# Mutating a minibinder against a bacterial DUF5615 domain-containing protein

Target, the DUF5615 domain-containing protein: MRIKVDEDLPLVVARLLRDAGYDAETVREEGLGGYKDPDLWEVVQAEERFLVTADKGFGDIRAFPPGTHAGVLLLRPDEDGIQPLIELMKQVMASYDLALLAGLLVVATPRGVRIRGRRRE

Starting minibinder: SLEELRRALRKLERAMASMGDEAAKEAAKVADDPDADEVTLNFNKPPTPKQLFKMILMLQRVIEERAAQAQ

Modelled complex:
């Protein structure tokens, strides 16, 4: 599973994902540091990668409709800092195969995940 | 990849099948549920049959859309 890790996340998140067997890369490894949300999204879409981020802006289902992307995991820990983000990522990975989340909009907190798919018409 | 998605779907379907016929019948009622396009899971609880069926429906739709694009 191919994953893009947002530059706002600790680099160890990409390492955790790689150690679990995912094809994870960060924006920094491409030498494109300083990306904004619109620029990052364009890259993620072009590469068809599952996005892991802490930016609340990616939680907007109208801006990022499920079925139009490879999937988004938004990490929302209860506390600020690097360690809460790392622990939350570990908990998601211990609980779920991330392939189950492909193409979906997912918000994770320390309690669990809210998973949203394409609305029925 | 589409193959990875289908593999994940088969795992969900096997988990649902292991819950028995009554669980499967209860989960099938989700087809009439207006909230069938979202689910909330807790880390400390196993998914209910309804939650699993919602996940199956969501993943099936992703697969169908990806398969249609590949043609």
């Amino acid at each position: 599973m191919r994953i893009k890790v947002d530059e706002d996340l600790p680099l160890v998140v990409a390492r955790l994902l790689r150690d679990a067997g995912y094809d994870a890369e960060t924006v920094r490894e491409e030498g494109l540091g300083g990306y904004k949300d619109p620029d990052l999204w364009e890259v993620v879409q072009a590469e068809e990668r599952f996005l892991v981020t802490a930016d609340k802006g990616f939680g907007d289902i109208r801006a990022f409709p499920p079925g139009t992307h490879a999937g988004v995991l938004l990490l929302r820990p209860d506390e600020d800092g690097i360690q809460p983000l790392i622990e939350l990522m570990k908990q998601v990975m211990a609980s779920y195969d991330l392939a189950l989340l492909a193409g979906l909009l997912v918000v994770a907190t320390p309690r669990g995940v809210r998973i949203r798919g394409r609305r029925r018409e | 990849s589409l193959e990875e998605l289908r593999r994940a779907l088969r795992k969900l379907e096997r988990a649902m099948a292991s819950m028995g016929d009554e669980a499967a019948k209860e989960a099938a009622k989700v087809a009439d549920d207006p909230d069938a396009d979202e689910v909330t899971l807790n880390f400390n609880k196993p998914p209910t049959p309804k939650q699993l069926f919602k996940m199956i429906l969501m993943l099936q739709r992703v697969i169908e859309e990806r398969a249609a694009q590949a043609q």

All structures and binding outcomes here are computational estimates, and none has been measured.

## D37→Y/E65→D

The D37→Y/E65→D mutant ranks better than the starting design and becomes the parent. Binder loop residue 37 keeps its backbone hydrogen bond to target G117, and as tyrosine also hydrogen-bonds to target R119. In binder helix 3, the shorter D65 gives up packing against target R118 but retains the salt bridge. Either mutation could account for the gain.

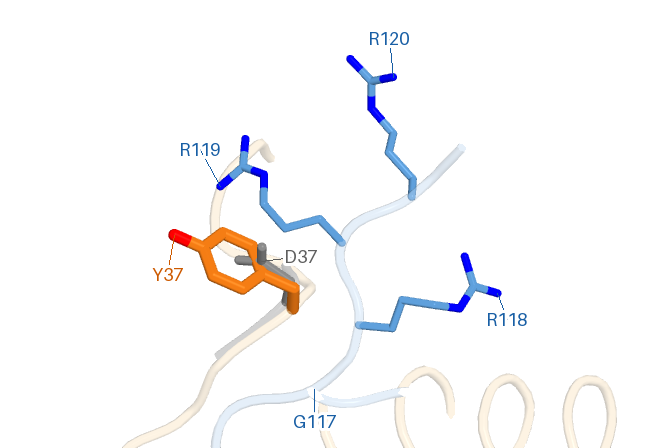
D37→Y beside target G117–R120, with the old side chain gray, the new one orange and target residues blue. Throughout, dashed lines are the polar contacts of just the one model drawn; some don't hold up in repeat predictions, and the text doesn't count them.

## A8→L/V39→L/Q69→R

With A8→L/V39→L/Q69→R the modelled interface improves, and all three mutations pass into the parent. In binder helix 1, leucine reaches target A99 as well as L100. Binder strand residue 39 still pairs with and leans on target I115, while R69 in helix 3 turns a glancing contact into a hydrogen bond to the target G67 backbone. Binder Y37 loses its bond to target R119 but spreads across R118 and R120.

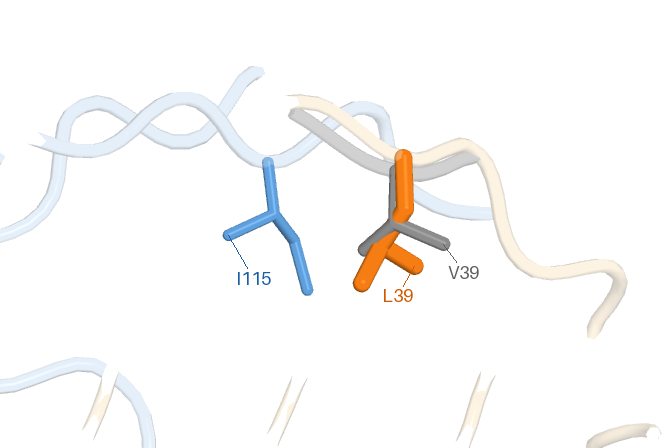
V39→L beside target I115.

## L8→A/T40→W

Predicted affinity is lower for L8→A/T40→W. Alanine leaves target A99 and only grazes L100, while the tryptophan on the binder strand settles against target R114, which threonine hardly reached. The lost nonpolar contact may outweigh the new one.

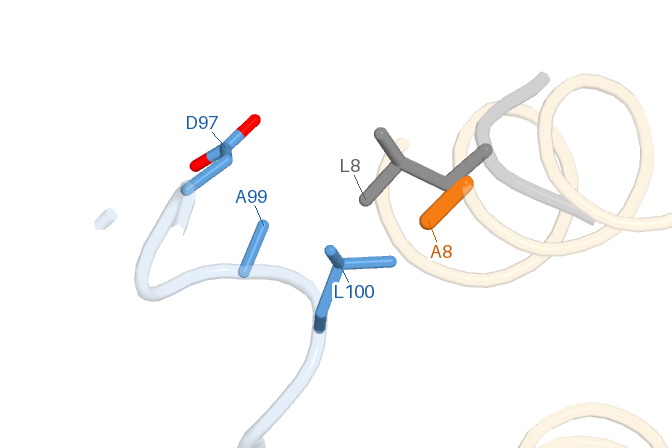
L8→A near target D97, A99 and L100.

## E38→Q/D65→P

E38→Q/D65→P ranks far worse. Removing these binder acids breaks the salt bridges from strand position 38 to target R114 and from position 65 to target R118. Negative charge probably suits this arginine-rich stretch, and proline may also distort helix 3.

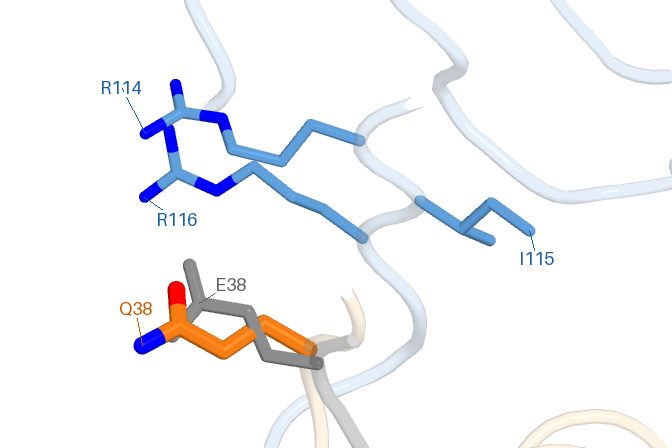
E38→Q beside target R114, I115 and R116.

## L41→K/R69→G

The modelled interface deteriorates sharply with L41→K/R69→G. In the parent, strand residue L41 lies against target Y96 and V113, and R69 bonds to target G67. The mutant cannot be placed reliably, so its contacts are unknown, but burying a lysine charge among nonpolar side chains is a plausible cost.

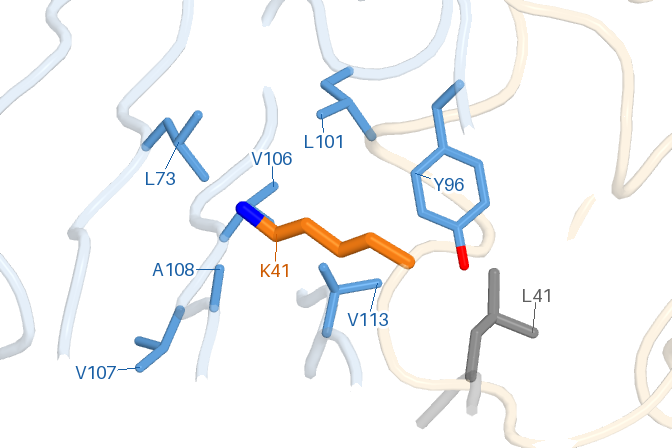
L41→K overlaid on the parent's pose, among target residues including Y96, L101 and V113.

## Y37→W/R69→S

The Y37→W/R69→S mutant ranks worse. Despite its size, tryptophan covers only R119 of the target R118–R120 stretch that tyrosine spans. Serine loses the hydrogen bond to target G67, presumably for lack of reach.

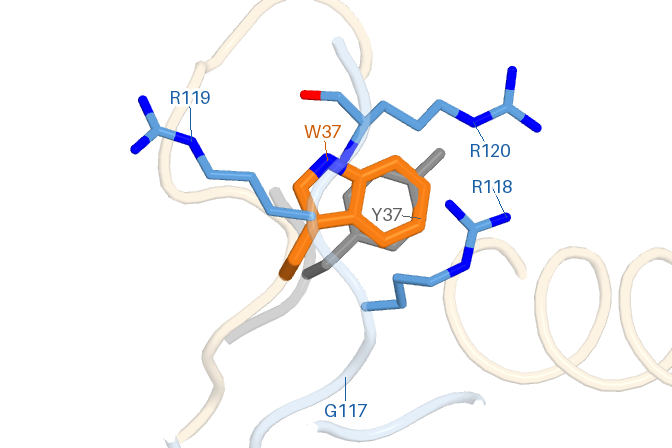
Y37→W beside target G117–R120.

## Y37→D/F43→Y

Y37→D/F43→Y lowers predicted affinity. Aspartate forms a salt bridge with target R119 but abandons R118 and R120. Binder loop residue F43 occupies a pocket lined by target L88, Q91, V92, S95, Y96 and P110–V113. Tyrosine keeps most of this lining and hydrogen-bonds to the backbone of target T109 and G112, but loses L88 and the backbone pairing with R111. The new polar contacts apparently fail to compensate.

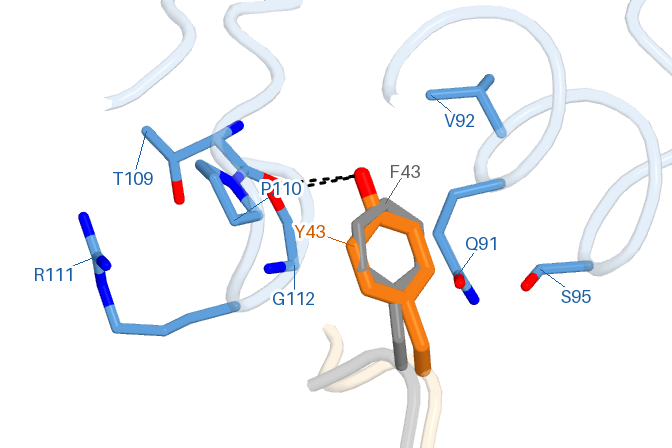
F43→Y among target Q91, V92, S95 and T109–G112.

## L8→K/F43→S

Predicted affinity is much lower for L8→K/F43→S. Lysine preserves contact with target A99 and L100 and adds a salt bridge to D97. Serine bonds to the backbone of target P110 and R111 but supplies none of the ring's packing. The vacated pocket is the likelier cause, though the pair does not separate the two.

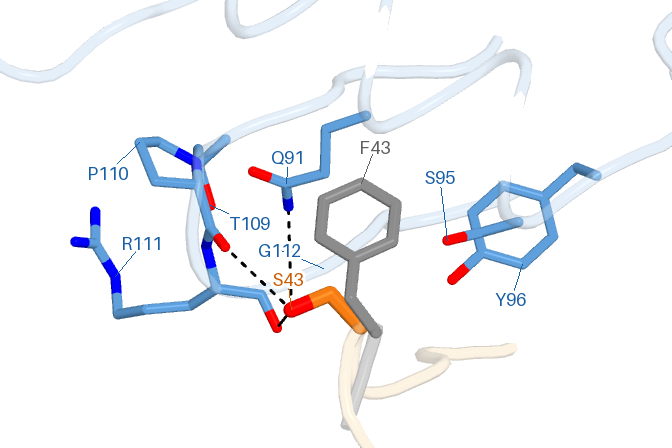
F43→S among target Q91, S95, Y96 and T109–G112.

## F43→L/L59→I/R69→N

The triple mutant F43→L/L59→I/R69→N ranks far worse. Leucine is nonpolar but fills less of the pocket, and the backbone bond to target R111 disappears. In binder helix 3, I59 rests more firmly on target L100, while N69 lets go of target G67.

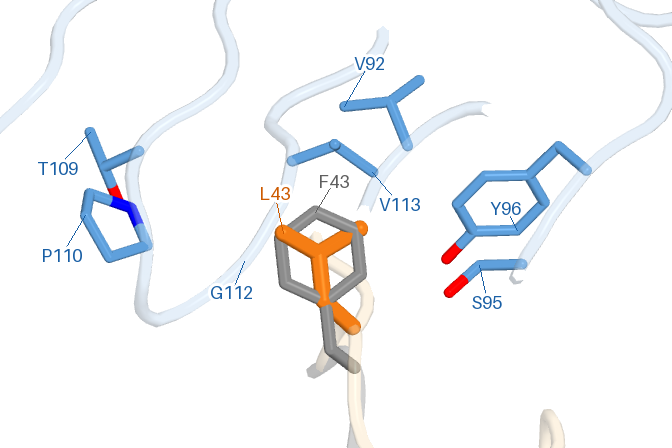
F43→L among target residues including V92, Y96 and P110.

## Y37→Q/L41→F

With Y37→Q/L41→F the modelled interface deteriorates greatly. Glutamine loses target R120, whereas phenylalanine keeps the leucine's contacts and adds target I115. These local changes hardly explain so large a drop. The bulkier ring may shift its neighbours, since binder F43 parts from target L88 and binder R61 loosens its hold on target R118 and R119.

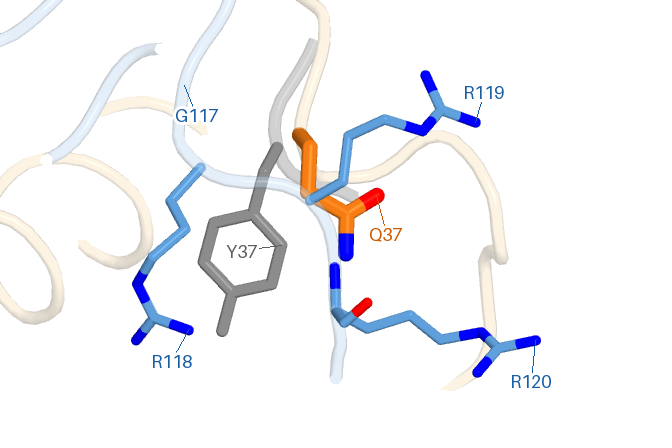
Y37→Q beside target G117–R120.

## L12→P/P34→A

L12→P/P34→A ranks much worse than the parent. Proline removes the contact between binder position 12 and target L100 and, lacking an amide hydrogen, may disrupt helix 1. The alanine in the binder loop forfeits only a faint touch on target R120.

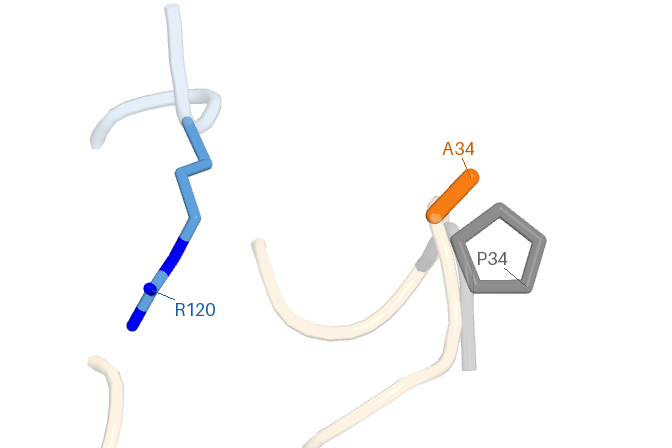
P34→A near target R120.

## F43→P/R61→L/R69→E

Predicted affinity is essentially unchanged by F43→P/R61→L/R69→E, and the parent stays. Proline keeps only target Q91, R111 and G112 of the pocket, and glutamate loses target G67. In binder helix 3, however, L61 removes a positive charge from beside target R118, and E64 gains a salt bridge to target R120. Better electrostatics may offset the losses, so a ring at position 43 is not indispensable in every setting.

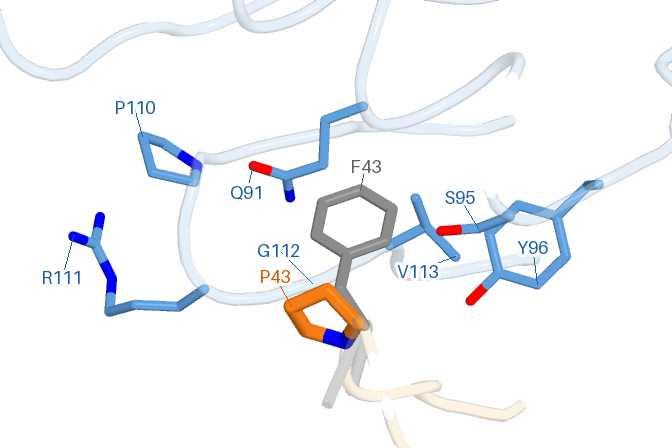
F43→P among target Q91, S95, Y96 and P110–V113.

## P34→N/N42→S

The P34→N/N42→S mutant ranks worse. Before and after, binder position 34 merely brushes target R120, and strand position 42 skims target Y96, R111 and G112. The cause may be indirect, as binder Y37 slips off target R118 and R120, and binder M58 off target L104.

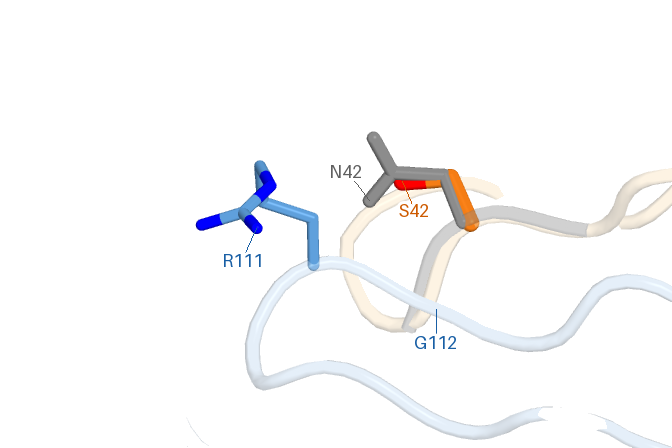
N42→S near target R111 and G112.

## L39→A/V62→L

L39→A/V62→L gives far lower predicted affinity. Alanine maintains the backbone pairing with target I115 but no longer covers its side chain. In binder helix 3, the larger L62 meets target G103 instead of A102 and L104. Both mutations plausibly spoil the fit against this nonpolar surface.

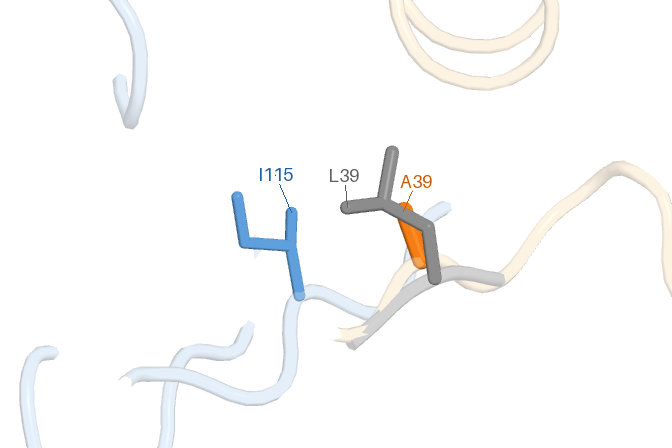
L39→A beside target I115.

## E4→G/Y37→F/E38→Q

The modelled interface deteriorates with E4→G/Y37→F/E38→Q. Glycine in binder helix 1 drops a marginal contact with target A99, and glutamine reduces the salt bridge with target R114 to a hydrogen bond. Phenylalanine loses target R118 and R120, which suggests that the tyrosine hydroxyl helps position the ring.

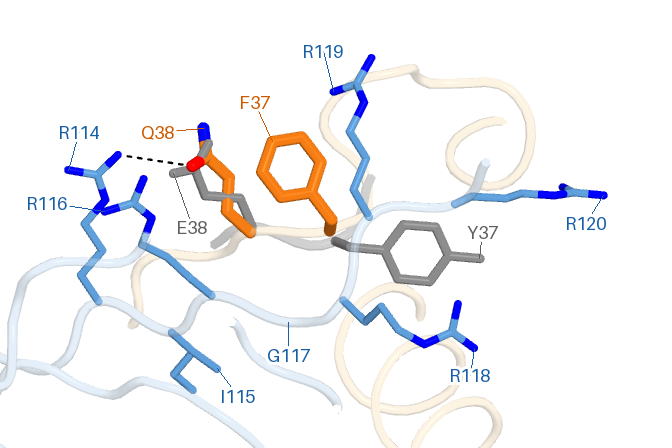
Y37→F and E38→Q along target R114–R120.

## Y37→T/F43→Q

Y37→T/F43→Q ranks far worse. Threonine falls short of target R120. Glutamine hydrogen-bonds to target Q91 and S95 but surrenders most of the pocket, including V92 and Y96. As with serine, polar bonds seem a poor substitute for the ring's packing.

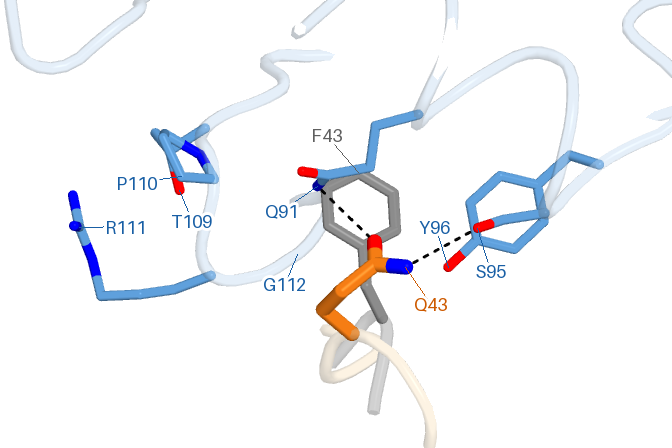
F43→Q among target Q91, S95, Y96 and T109–G112.

## L39→V/R61→G

Predicted affinity is higher for L39→V/R61→G, which becomes the parent. The restored valine holds target I115 much as leucine does. Glycine gives up the arginine's bonds to the backbone of target R118 and R119, but its own backbone bonds to R120, and the like charge beside R118 is gone. Binder M55 gains contact with target I115, and binder M58 with target R116 and G117. Relief of repulsion would fit both this result and the R61→L mutant, although neither isolates position 61.

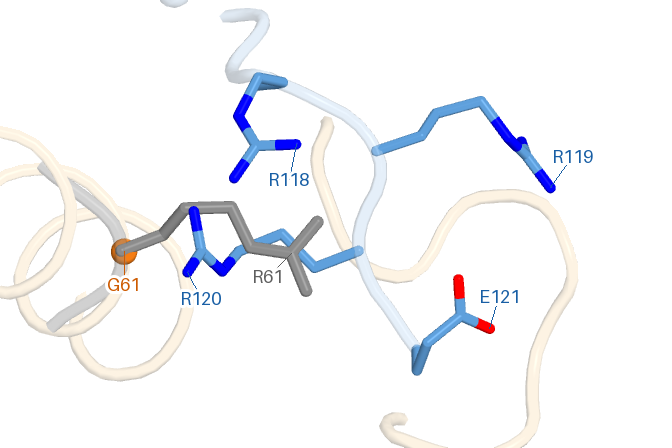
R61→G near target R118–E121.

## The resulting design

The best design carries A8→L/D37→Y/R61→G/E65→D/Q69→R. It ranks far better than the start, and its interface is predicted with confidence.

Final sequence: SLEELRRLLRKLERAMASMGDEAAKEAAKVADDPDAYEVTLNFNKPPTPKQLFKMILMLQGVIEDRAARAQ

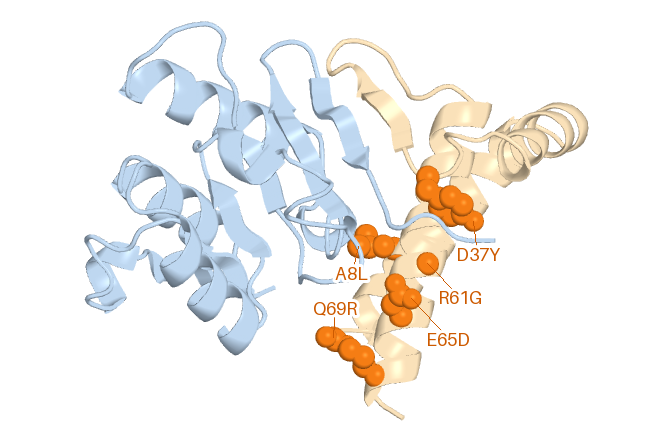
The final complex, with the target pale blue, the binder pale orange and side chains that differ from the start as orange spheres.

## What this target wants from a binder

The predictions favor a binder strand and flanking loops whose positions 37, 39, 41 and 43 pair with the backbone of target G117, I115, V113 and R111. Because every mutant combines changes, the side-chain preferences remain inferences.

On the nonpolar side, they favor valine or leucine at binder position 39 against target I115, leucine at 41 against target Y96 and V113, and phenylalanine at 43 in the adjoining pocket. Binder L8 and L12 cover target L100, while binder M55, M58 and V62 extend the packing across target I115, L104 and A102.

Along the target's arginines, they favor tyrosine at binder position 37, acids at 38, 64 and 65 facing target R114, R118 and R120, and an uncharged residue at binder position 61. Binder R69 is retained, but its bond to target G67 is not among the final contacts, so its value is uncertain.

The predictions argue against neutralizing the acids at binder positions 38 and 65, placing proline in the helices, shrinking 8 or 39 to alanine, adding charge or bulk at 41, and trading the packing at 43 for polar bonds.